Designing a helical minibinder against FliJ

The target is FliJ from Novosphingobium sp., a helical protein of the bacterial flagellar export machinery. The site runs along two of its helices, with leucine, valine, methionine and aromatic side chains in the middle and polar or charged ones at the edges.

Target sequence: MSPERRKLARLQRLARIREVARHQAATRAAEAEDVFARVVALDGQTNALARRYEARGQCRDAHSLRQLDAFVSGLRAMSSETARQIESARSDADARQADLASAERRKTVVEDRARDVHRMLERRPGRTASVGARRSGTVLD

Starting binder sequence: MSFKKLIKKADGETAKALREAIEFMEQNPNISKDLADAIEELLSTIAPLSSKASVPPDIKFLIQKFKALIKRFLDDDDDDDDD

Modelled complex:
């Protein structure tokens, strides 16, 4: 196997390794996006529940009113922490997307180099031989 | 989205909490349908987060606080019957 074909084989193996890394980064990015989306949903649901309780008719007895008030008060008490976790989850999702973009670039670099080597192999004398030296009817008899 | 379908997709602890919420709502006719629906929606949002190891620790702690609040809301009705 020529040195150029050995280089192509190495680049192709590296490209397969880089695809595994890209896939792992893609999985982590998808998981981080799901966590972010769910924390955003949790914040919205908490606030909607508090508004709904305020807008709805009363419970039918004093025990039920105290029970609901304690529950809604607890939800409101957690609201600032839930909002902070949105920012943290967004930052983590952005970081995992940046990791994915980096893994994609590293894979593309290797694939482009493999493609360049492949083109050079297609221009070798067996395929892209120097026509000038051969078309004058010289030694290639 | 049905509570039964969510229970099947949730981990064991989250599935137990969903079953307990359903039982509580059936036993307490003074809870409005809209509140029951809101609690169901809240539980459906946190259930997949409870089962994932990749969830950051601060978010796991937040989820546990939500579970505890919901459980305390459900248990307070039961505790009054004893006294």
């Amino acid at each position: 196997m020529s040195p150029e074909r050995r280089k192509l084989a190495r680049l192709q193996r590296l490209a397969r390794i880089r695809e595994v890394a890209r896939h792992q980064a893609a999985t982590r990015a998808a998981e981080a996006e799901d966590v972010f989306a769910r924390v955003v949903a949790l914040d919205g649901q908490t606030n909607a529940l508090a508004r709904r309780y305020e807008a709805r008719g009363q419970c039918r007895d004093a025990h039920s009113l105290r029970q609901l008030d304690a529950f809604v008060s607890g939800l409101r008490a957690m609201s600032s922490e839930t909002a902070r976790q949105i920012e943290s989850a967004r930052s983590d999702a952005d970081a995992r997307q940046a990791d994915l973009a980096s893994a994609e670039r590293r894979k593309t670099v290797v694939e482009d180099r493999a493609r360049d080597v492949h083109r050079m192999l297609e221009r070798r004398p067996g395929r892209t031989a120097s026509v000038g030296a051969r078309r004058s009817g010289t030694v290639l008899d | 989205m049905s509570f039964k379908k969510l229970i099947k997709k949730a981990d064991g602890e989250t599935a137990k909490a969903l079953r307990e919420a359903i039982e509580f709502m059936e036993q307490n006719p003074n809870i409005s349908k809209d509140l029951a629906d809101a609690i169901e929606e809240l539980l459906s949002t946190i259930a997949p987060l409870s089962s994932k190891a990749s969830v950051p620790p601060d978010i796991k702690f937040l989820i546990q606080k939500f579970k505890a609040l919901i459980k305390r809301f459900l248990d307070d009705d039961d505790d009054d019957d004893d006294d």

The 83-residue binder meets the site mainly through its third and fourth helices and the loop between them. Every structure and outcome here is a computed prediction, and nothing has been measured. Each design is made from, and compared with, the best so far, called the parent sequence. Edits are always to the binder, and the residues they contact are the target's.

If the binder undergoes Lys9 to Arg, Ala38 to Met, Leu42 to Met and Leu69 to Phe, its complex is predicted to form far less readily. Both methionines extend their contacts, and position 9 lies off the interface. Leu69 sits among target Phe71, Gly74, Leu75 and Met78, whereas Phe keeps only Phe71 and Leu75. Nearby binder residues lose contacts too, so the rigid ring may fit this shallow surface poorly.

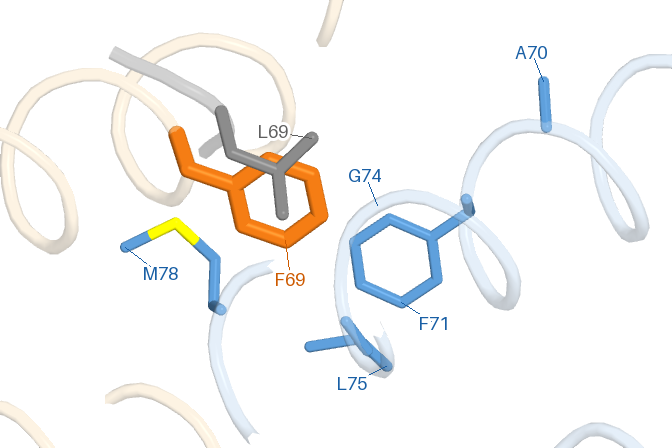
Leu69 to Phe beside target Phe71, Gly74, Leu75 and Met78, with the old side chain gray, the new one orange and the target's residues blue. Dashes in these pictures mark polar contacts in a single prediction; the text counts only contacts that most of the models share.

Following Ala38 to Ser, Lys52 to Met, Val55 to Ile and Phe73 to Glu, predicted binding is greatly reduced. The model cannot place this binder reliably, so only the old contacts offer clues. Met cannot keep the salt bridge from Lys52 to target Asp34, and Glu puts a charge where Phe73 rests against target Gln67, Leu68 and Phe71. Either could be costly.

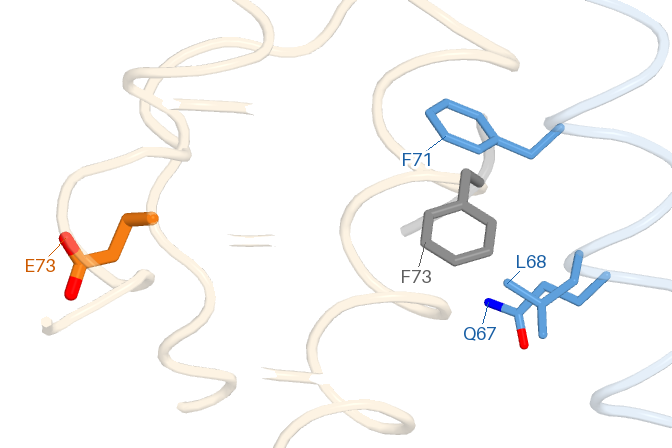
Phe73 to Glu, laid onto the parent's pose, with target Gln67, Leu68 and Phe71.

Swap in Ile31 to Leu, Leu35 to Asp and Phe73 to His, and the design is expected to be a much weaker binder. Its placement is again uncertain. Ile31 has no lasting contact, but Leu35 lies against target Leu49 and Phe73 covers a largely hydrophobic patch. Making both polar plausibly removes too much nonpolar packing.

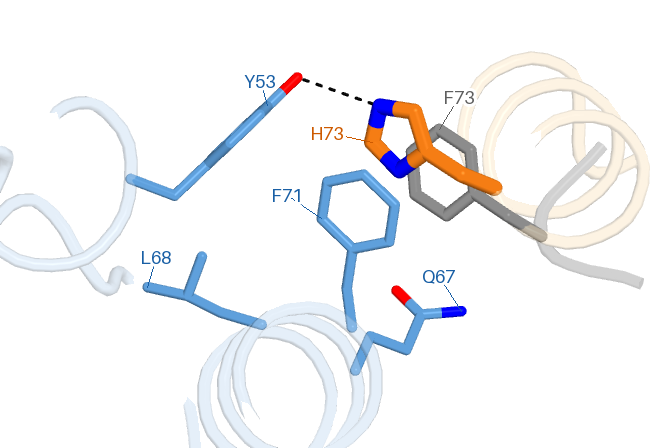
Phe73 to His with target Tyr53, Gln67, Leu68 and Phe71.

With Leu42 to Met, Ile59 to Leu, Leu62 to His and Phe66 to Ile, the complex is predicted to form more readily. In the third helix, Met42 keeps target Leu42 and adds Thr46. In the fourth, Leu59 retains target Val39 and Gln85, while His62 gains a hydrogen bond to target Thr82, suiting that polar edge. The smaller Ile66 gives up target Leu75 and Met78 but keeps Leu42, and binder Asp58 gains a salt bridge to target Arg84. No edit can be credited alone, and all four enter the parent sequence.

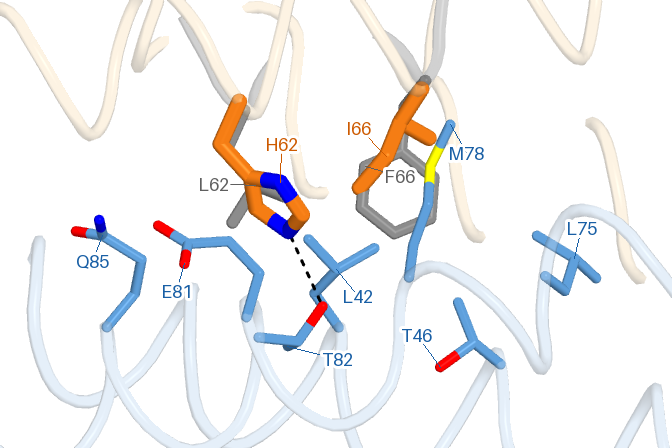
Leu62 to His and Phe66 to Ile with target Leu42, Thr46, Leu75, Met78, Glu81, Thr82 and Gln85.

After Glu41 to His, Met42 to Leu, Ser44 to Gly and Leu59 to Met, modelled binding is sharply reduced. His41 only grazes target Gln45, position 42 loses target Leu42, and binder Thr45 loses its hold on target Arg38. Met59 adds target Val35, but the third helix seems less well seated, perhaps partly because glycine favors helices poorly.

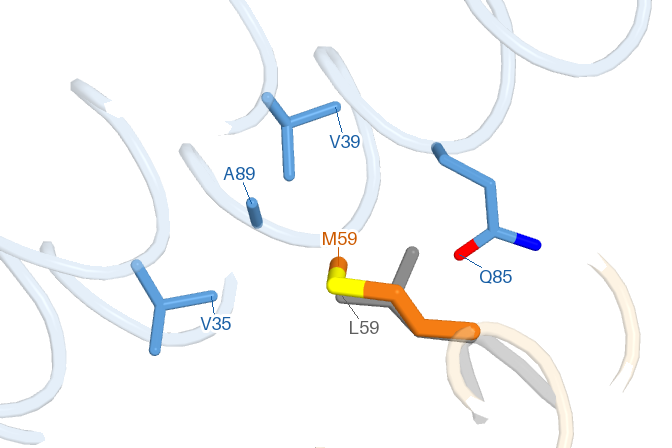
Leu59 to Met with target Val35, Val39, Gln85 and Ala89.

Introduce Phe3 to Ile, Ala17 to Leu, Leu35 to Asp and Leu69 to His, and the result is a weaker predicted binder. The first two positions lie away from the target. His69 keeps the leucine's partners and adds a hydrogen bond to the backbone of target Phe71. Asp35 trades packing on target Leu49 and Tyr53 for salt bridges to Arg52 and Arg56 and a contact with Leu68. Exposed salt bridges may be poor compensation for hydrophobic packing.

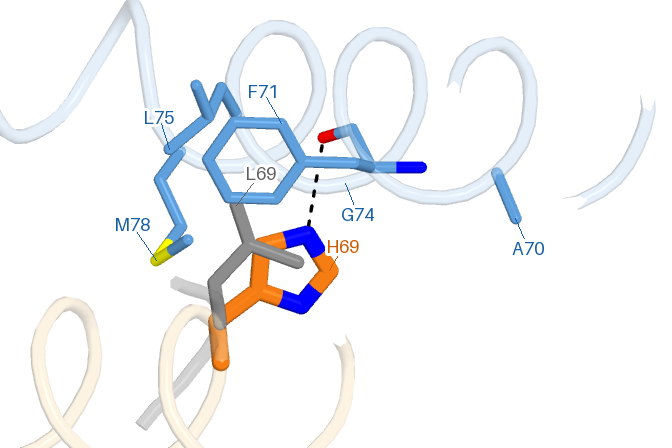
Leu69 to His with target Phe71, Gly74, Leu75 and Met78.

If the binder takes Ile39 to Phe, Glu41 to Leu, Leu49 to Val and Ile66 to Met, the complex is expected to form much less readily. No dependable arrangement emerges. In the parent sequence, Ile39 meets target Phe71, Ile66 meets target Leu42, and Leu49 spans target Val35 and Arg38. A ring might crowd the first spot and valine might fall short at the last.

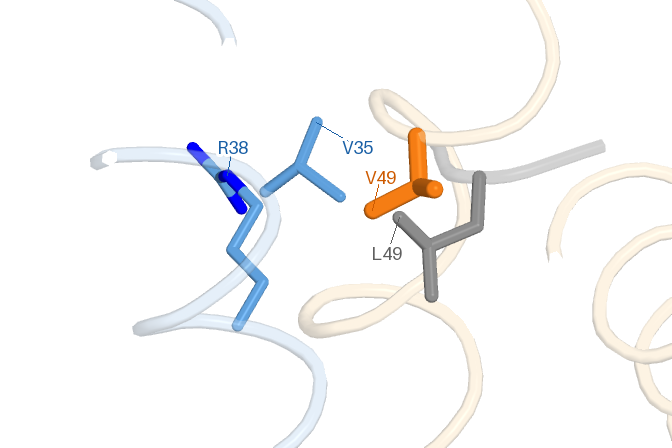
Leu49 to Val with target Val35 and Arg38.

Following Asn30 to Ile, Ala38 to Val, Ser54 to Ala and Lys65 to Arg, computed binding is greatly reduced. Val38 still meets target Leu49, Arg65 still meets target Met78, and positions 30 and 54 are peripheral. Elsewhere, binder Leu35 loses a backbone hydrogen bond to target Tyr53, and the salt bridge to target Arg84 disappears. These modest changes do not fully explain the drop.

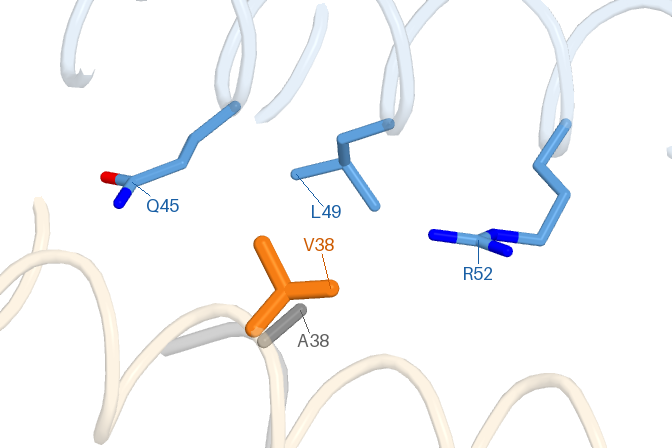
Ala38 to Val with target Gln45, Leu49 and Arg52.

Swap in Ala38 to Met, Glu41 to Lys and Pro48 to Glu, and the design is predicted to be a stronger binder. All three lie in the third helix. Met38 reaches past target Leu49 to Arg52, and Lys41 keeps the contact with target Gln45. Glu48 adds a salt bridge to target Arg38 while preserving the packing there, and removing proline may also steady the helix. Met38 also appears in the unsuccessful first design, so the gain belongs to this combination, which becomes the parent sequence.

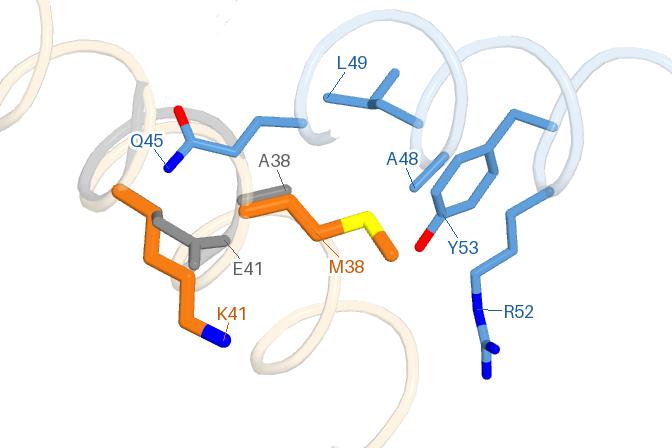
Ala38 to Met and Glu41 to Lys with target Gln45, Ala48, Leu49, Arg52 and Tyr53.

With Leu35 to Asp, Ile46 to Leu, Ile63 to Val and Asp80 to Ala, the modelled complex forms far less readily. Asp35 again pairs with target Arg52 and Arg56 and loses Leu49. Leu46 keeps target Leu42, and the other two positions hardly contact the target. All three designs with Asp35 fare worse, which suggests that this position needs its hydrophobic contact.

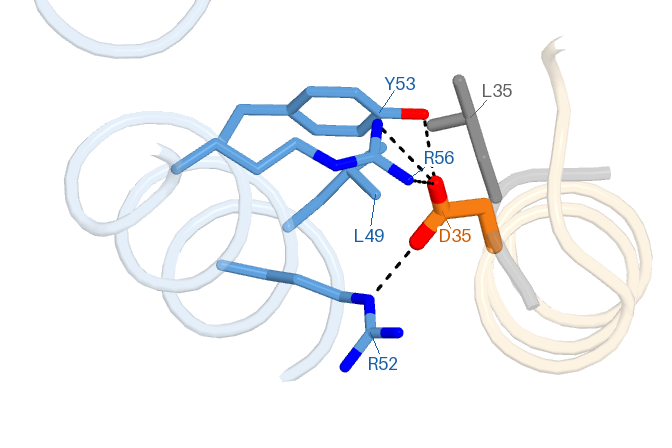
Leu35 to Asp with target Leu49, Arg52, Tyr53 and Arg56.

After Asp34 to Gln, Leu49 to Val and Phe73 to Trp, predicted binding falls steeply. The model settles on no trustworthy pose. Neutral Gln cannot keep the salt bridge from binder Asp34 to target Arg52, Val shortens the reach toward target Val35, Arg38 and Val39, and Trp may be too bulky beside target Leu68 and Phe71. Their effects cannot be separated.

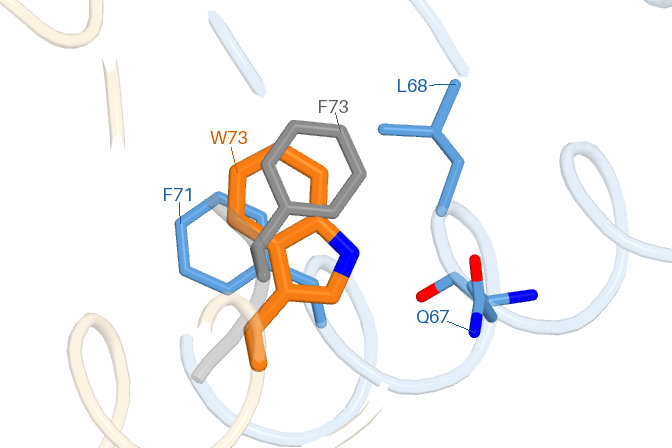
Phe73 to Trp with target Gln67, Leu68 and Phe71.

Make the edits Asp34 to Tyr, Leu35 to Phe and Phe73 to Met, and the binder is expected to end up much weaker. Tyr34 lies against target Arg52 without the salt bridge. Phe35 picks up target Leu68 while Met73 loses it, and binder Asp76 loses a hydrogen bond to target Gln67. Hydrophobic character alone does not seem sufficient at this end of the site.

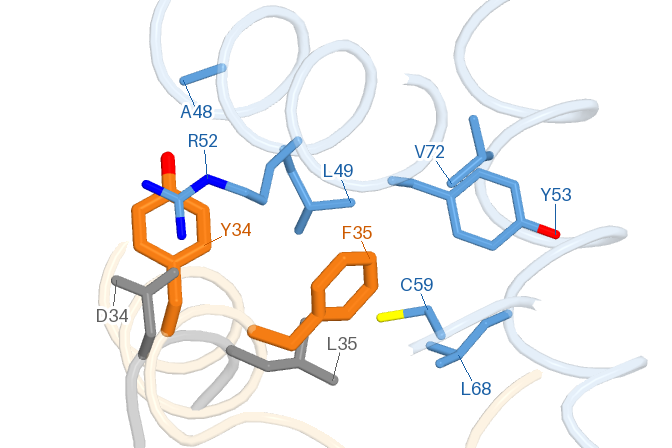
Leu35 to Phe and Asp34 to Tyr with target Leu49, Arg52, Tyr53 and Leu68.

If the binder undergoes Leu18 to Met, Leu59 to Phe and Leu69 to Ile, its complex is predicted to form far less readily. Phe59 and Ile69 keep the same target partners, and position 18 has none, so the contacts offer no explanation. Side-chain shape or packing within the binder may be involved.

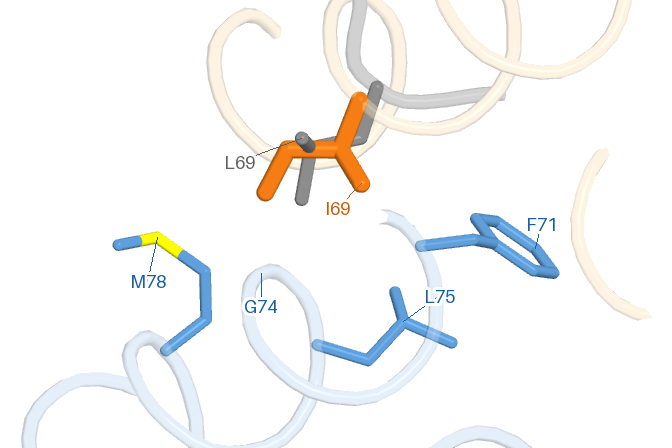
Leu69 to Ile with target Phe71, Gly74, Leu75 and Met78.

Following Glu13 to Lys, Val55 to Ile and Leu69 to Asn, computed binding is essentially unaltered. Neither Lys13 nor Ile55 holds a contact. Asn69 packs only on target Gly74 and Met78 but hydrogen bonds to the backbone of Phe71, which may offset the lost packing. Position 69 can apparently be polar, although the parent sequence keeps Leu.

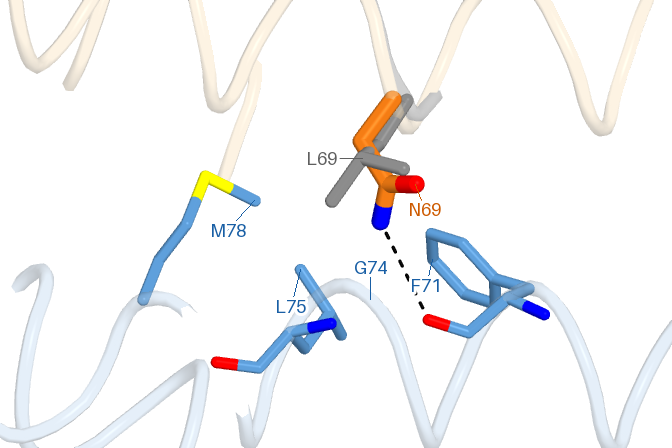
Leu69 to Asn with target Phe71, Gly74, Leu75 and Met78.

Swap in Leu18 to Ser, Leu59 to Tyr and His62 to Ile, and the design is a far weaker predicted binder. The binder shifts, leaving Tyr59 and Ile62 out of contact where their predecessors cover target Val39, Glu81, Thr82 and Gln85. Binder Leu35 and Ile39 lose their packing on target Leu49 and Phe71 as well. Tyrosine may be too large, or Ser18 may loosen the binder's own fold.

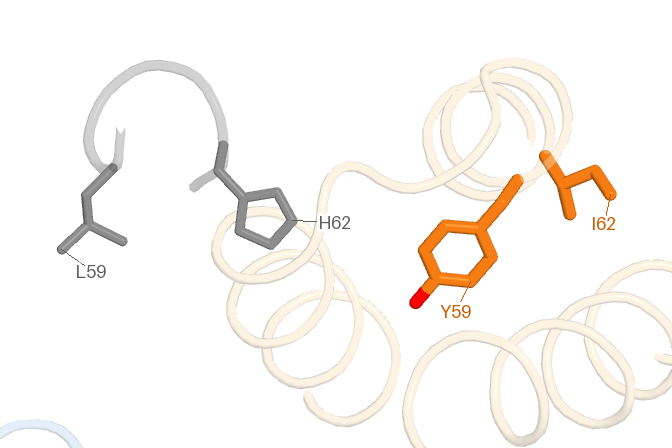
His62 to Ile and Leu59 to Tyr, with the old binder laid onto the new pose and no target residue near enough to draw.

With Ile31 to Leu, Ala53 to Pro and His62 to Leu, the complex is expected to form about as readily. Leu31 makes no contact, and Pro53 in the loop settles against target Glu31. Leu62 loses the hydrogen bond to target Thr82 but covers Met78, Glu81, Thr82 and Gln85. That bond therefore looks dispensable when packing is kept. The parent sequence stays as it is.

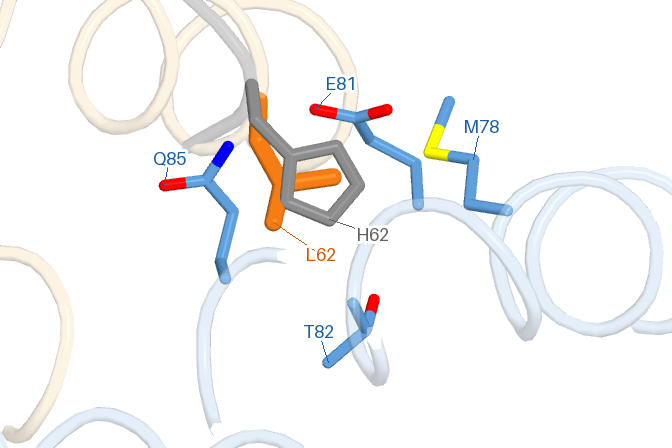
His62 to Leu with target Met78, Glu81, Thr82 and Gln85.

After Ile31 to Arg, Ile39 to Tyr, Val55 to Gly and Ile66 to Asn, modelled binding is greatly reduced. The binder's position cannot be predicted with confidence. Ile31 and Val55 only brush the target, so the likelier causes are a bulky ring facing target Phe71 at position 39 and a polar amide facing target Leu42 and Met78 at position 66.

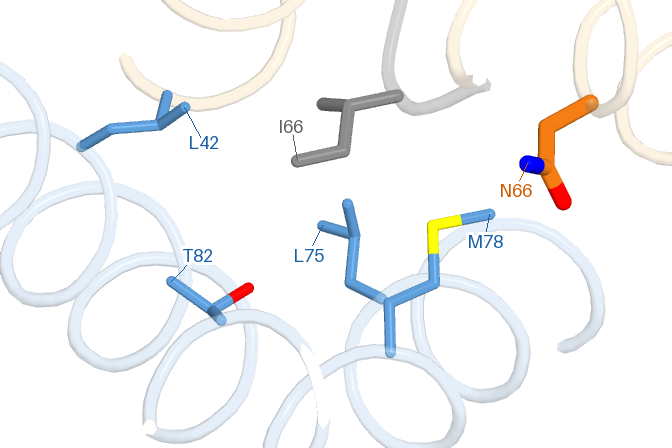
Ile66 to Asn, laid onto the parent's pose, with target Leu42, Leu75, Met78 and Thr82.

Introduce Leu35 to Ile, Thr45 to Gln, His62 to Gln and Lys65 to Phe, and the binder is predicted to be much weaker. Ile35 loses the backbone hydrogen bond to target Tyr53, and position 45 switches its hydrogen bond from target Gln45 to Arg38. Gln62 retains only target Glu81, while Phe65 stays on target Met78. The binder moves, and its Ile39 and Ile46 lose target Phe71 and Leu42, suggesting a poorer fit through the middle of the site.

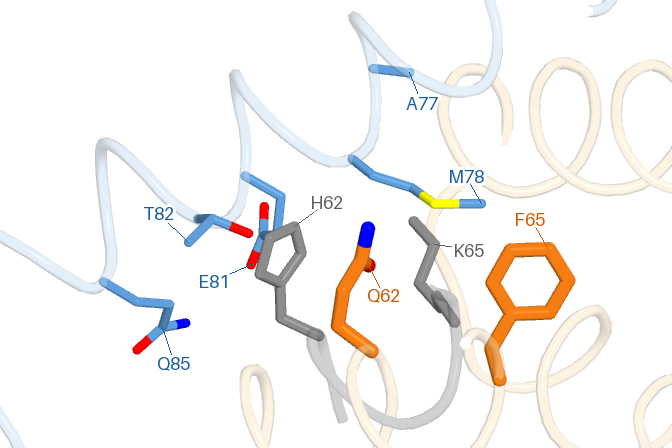
His62 to Gln and Lys65 to Phe with target Met78, Glu81, Thr82 and Gln85.

The best design carries Ala38 to Met, Glu41 to Lys, Leu42 to Met, Pro48 to Glu, Ile59 to Leu, Leu62 to His and Phe66 to Ile. It is predicted to bind better than the starting sequence, and its interface is modelled with confidence.

Final binder sequence: MSFKKLIKKADGETAKALREAIEFMEQNPNISKDLADMIEKMLSTIAELSSKASVPPDLKFHIQKIKALIKRFLDDDDDDDDD

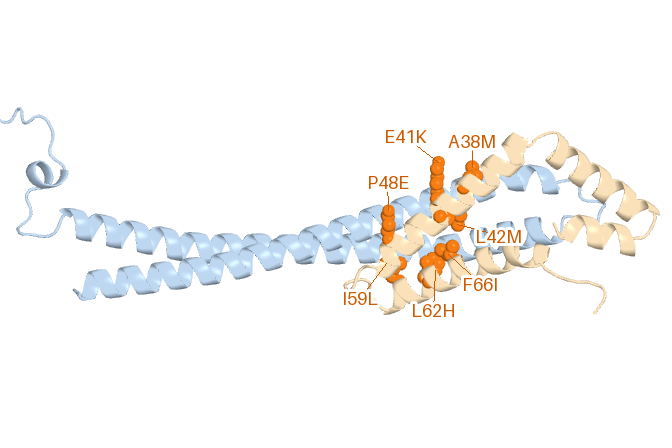
The final complex, with the target pale blue, the binder pale orange and the side chains that differ from the start as orange spheres.

The predictions favor an aliphatic center on the binder, with Leu35 and Met38 on target Leu49, Ile39 on target Phe71, Met42 beside target Thr46, Ile46 and Ile66 on target Leu42, and Leu49 and Leu59 on target Val39. Binder Phe73 supplies an aromatic ring against target Leu68 and Phe71. Around this center they favor complementary charges, with binder Asp34, Glu48 and Lys52 facing target Arg52, Arg38 and Asp34 respectively, and a hydrogen bond from binder Thr45 to target Gln45. Binder position 62 accepts His or Leu, and position 69 accepts Leu or Asn.

The predictions disfavor replacing binder Leu35 or Phe73, shortening Leu49 to Val, and placing aromatic rings at 39, 59 or 69. Because every design combines several edits, these are patterns across designs, and none is an isolated effect.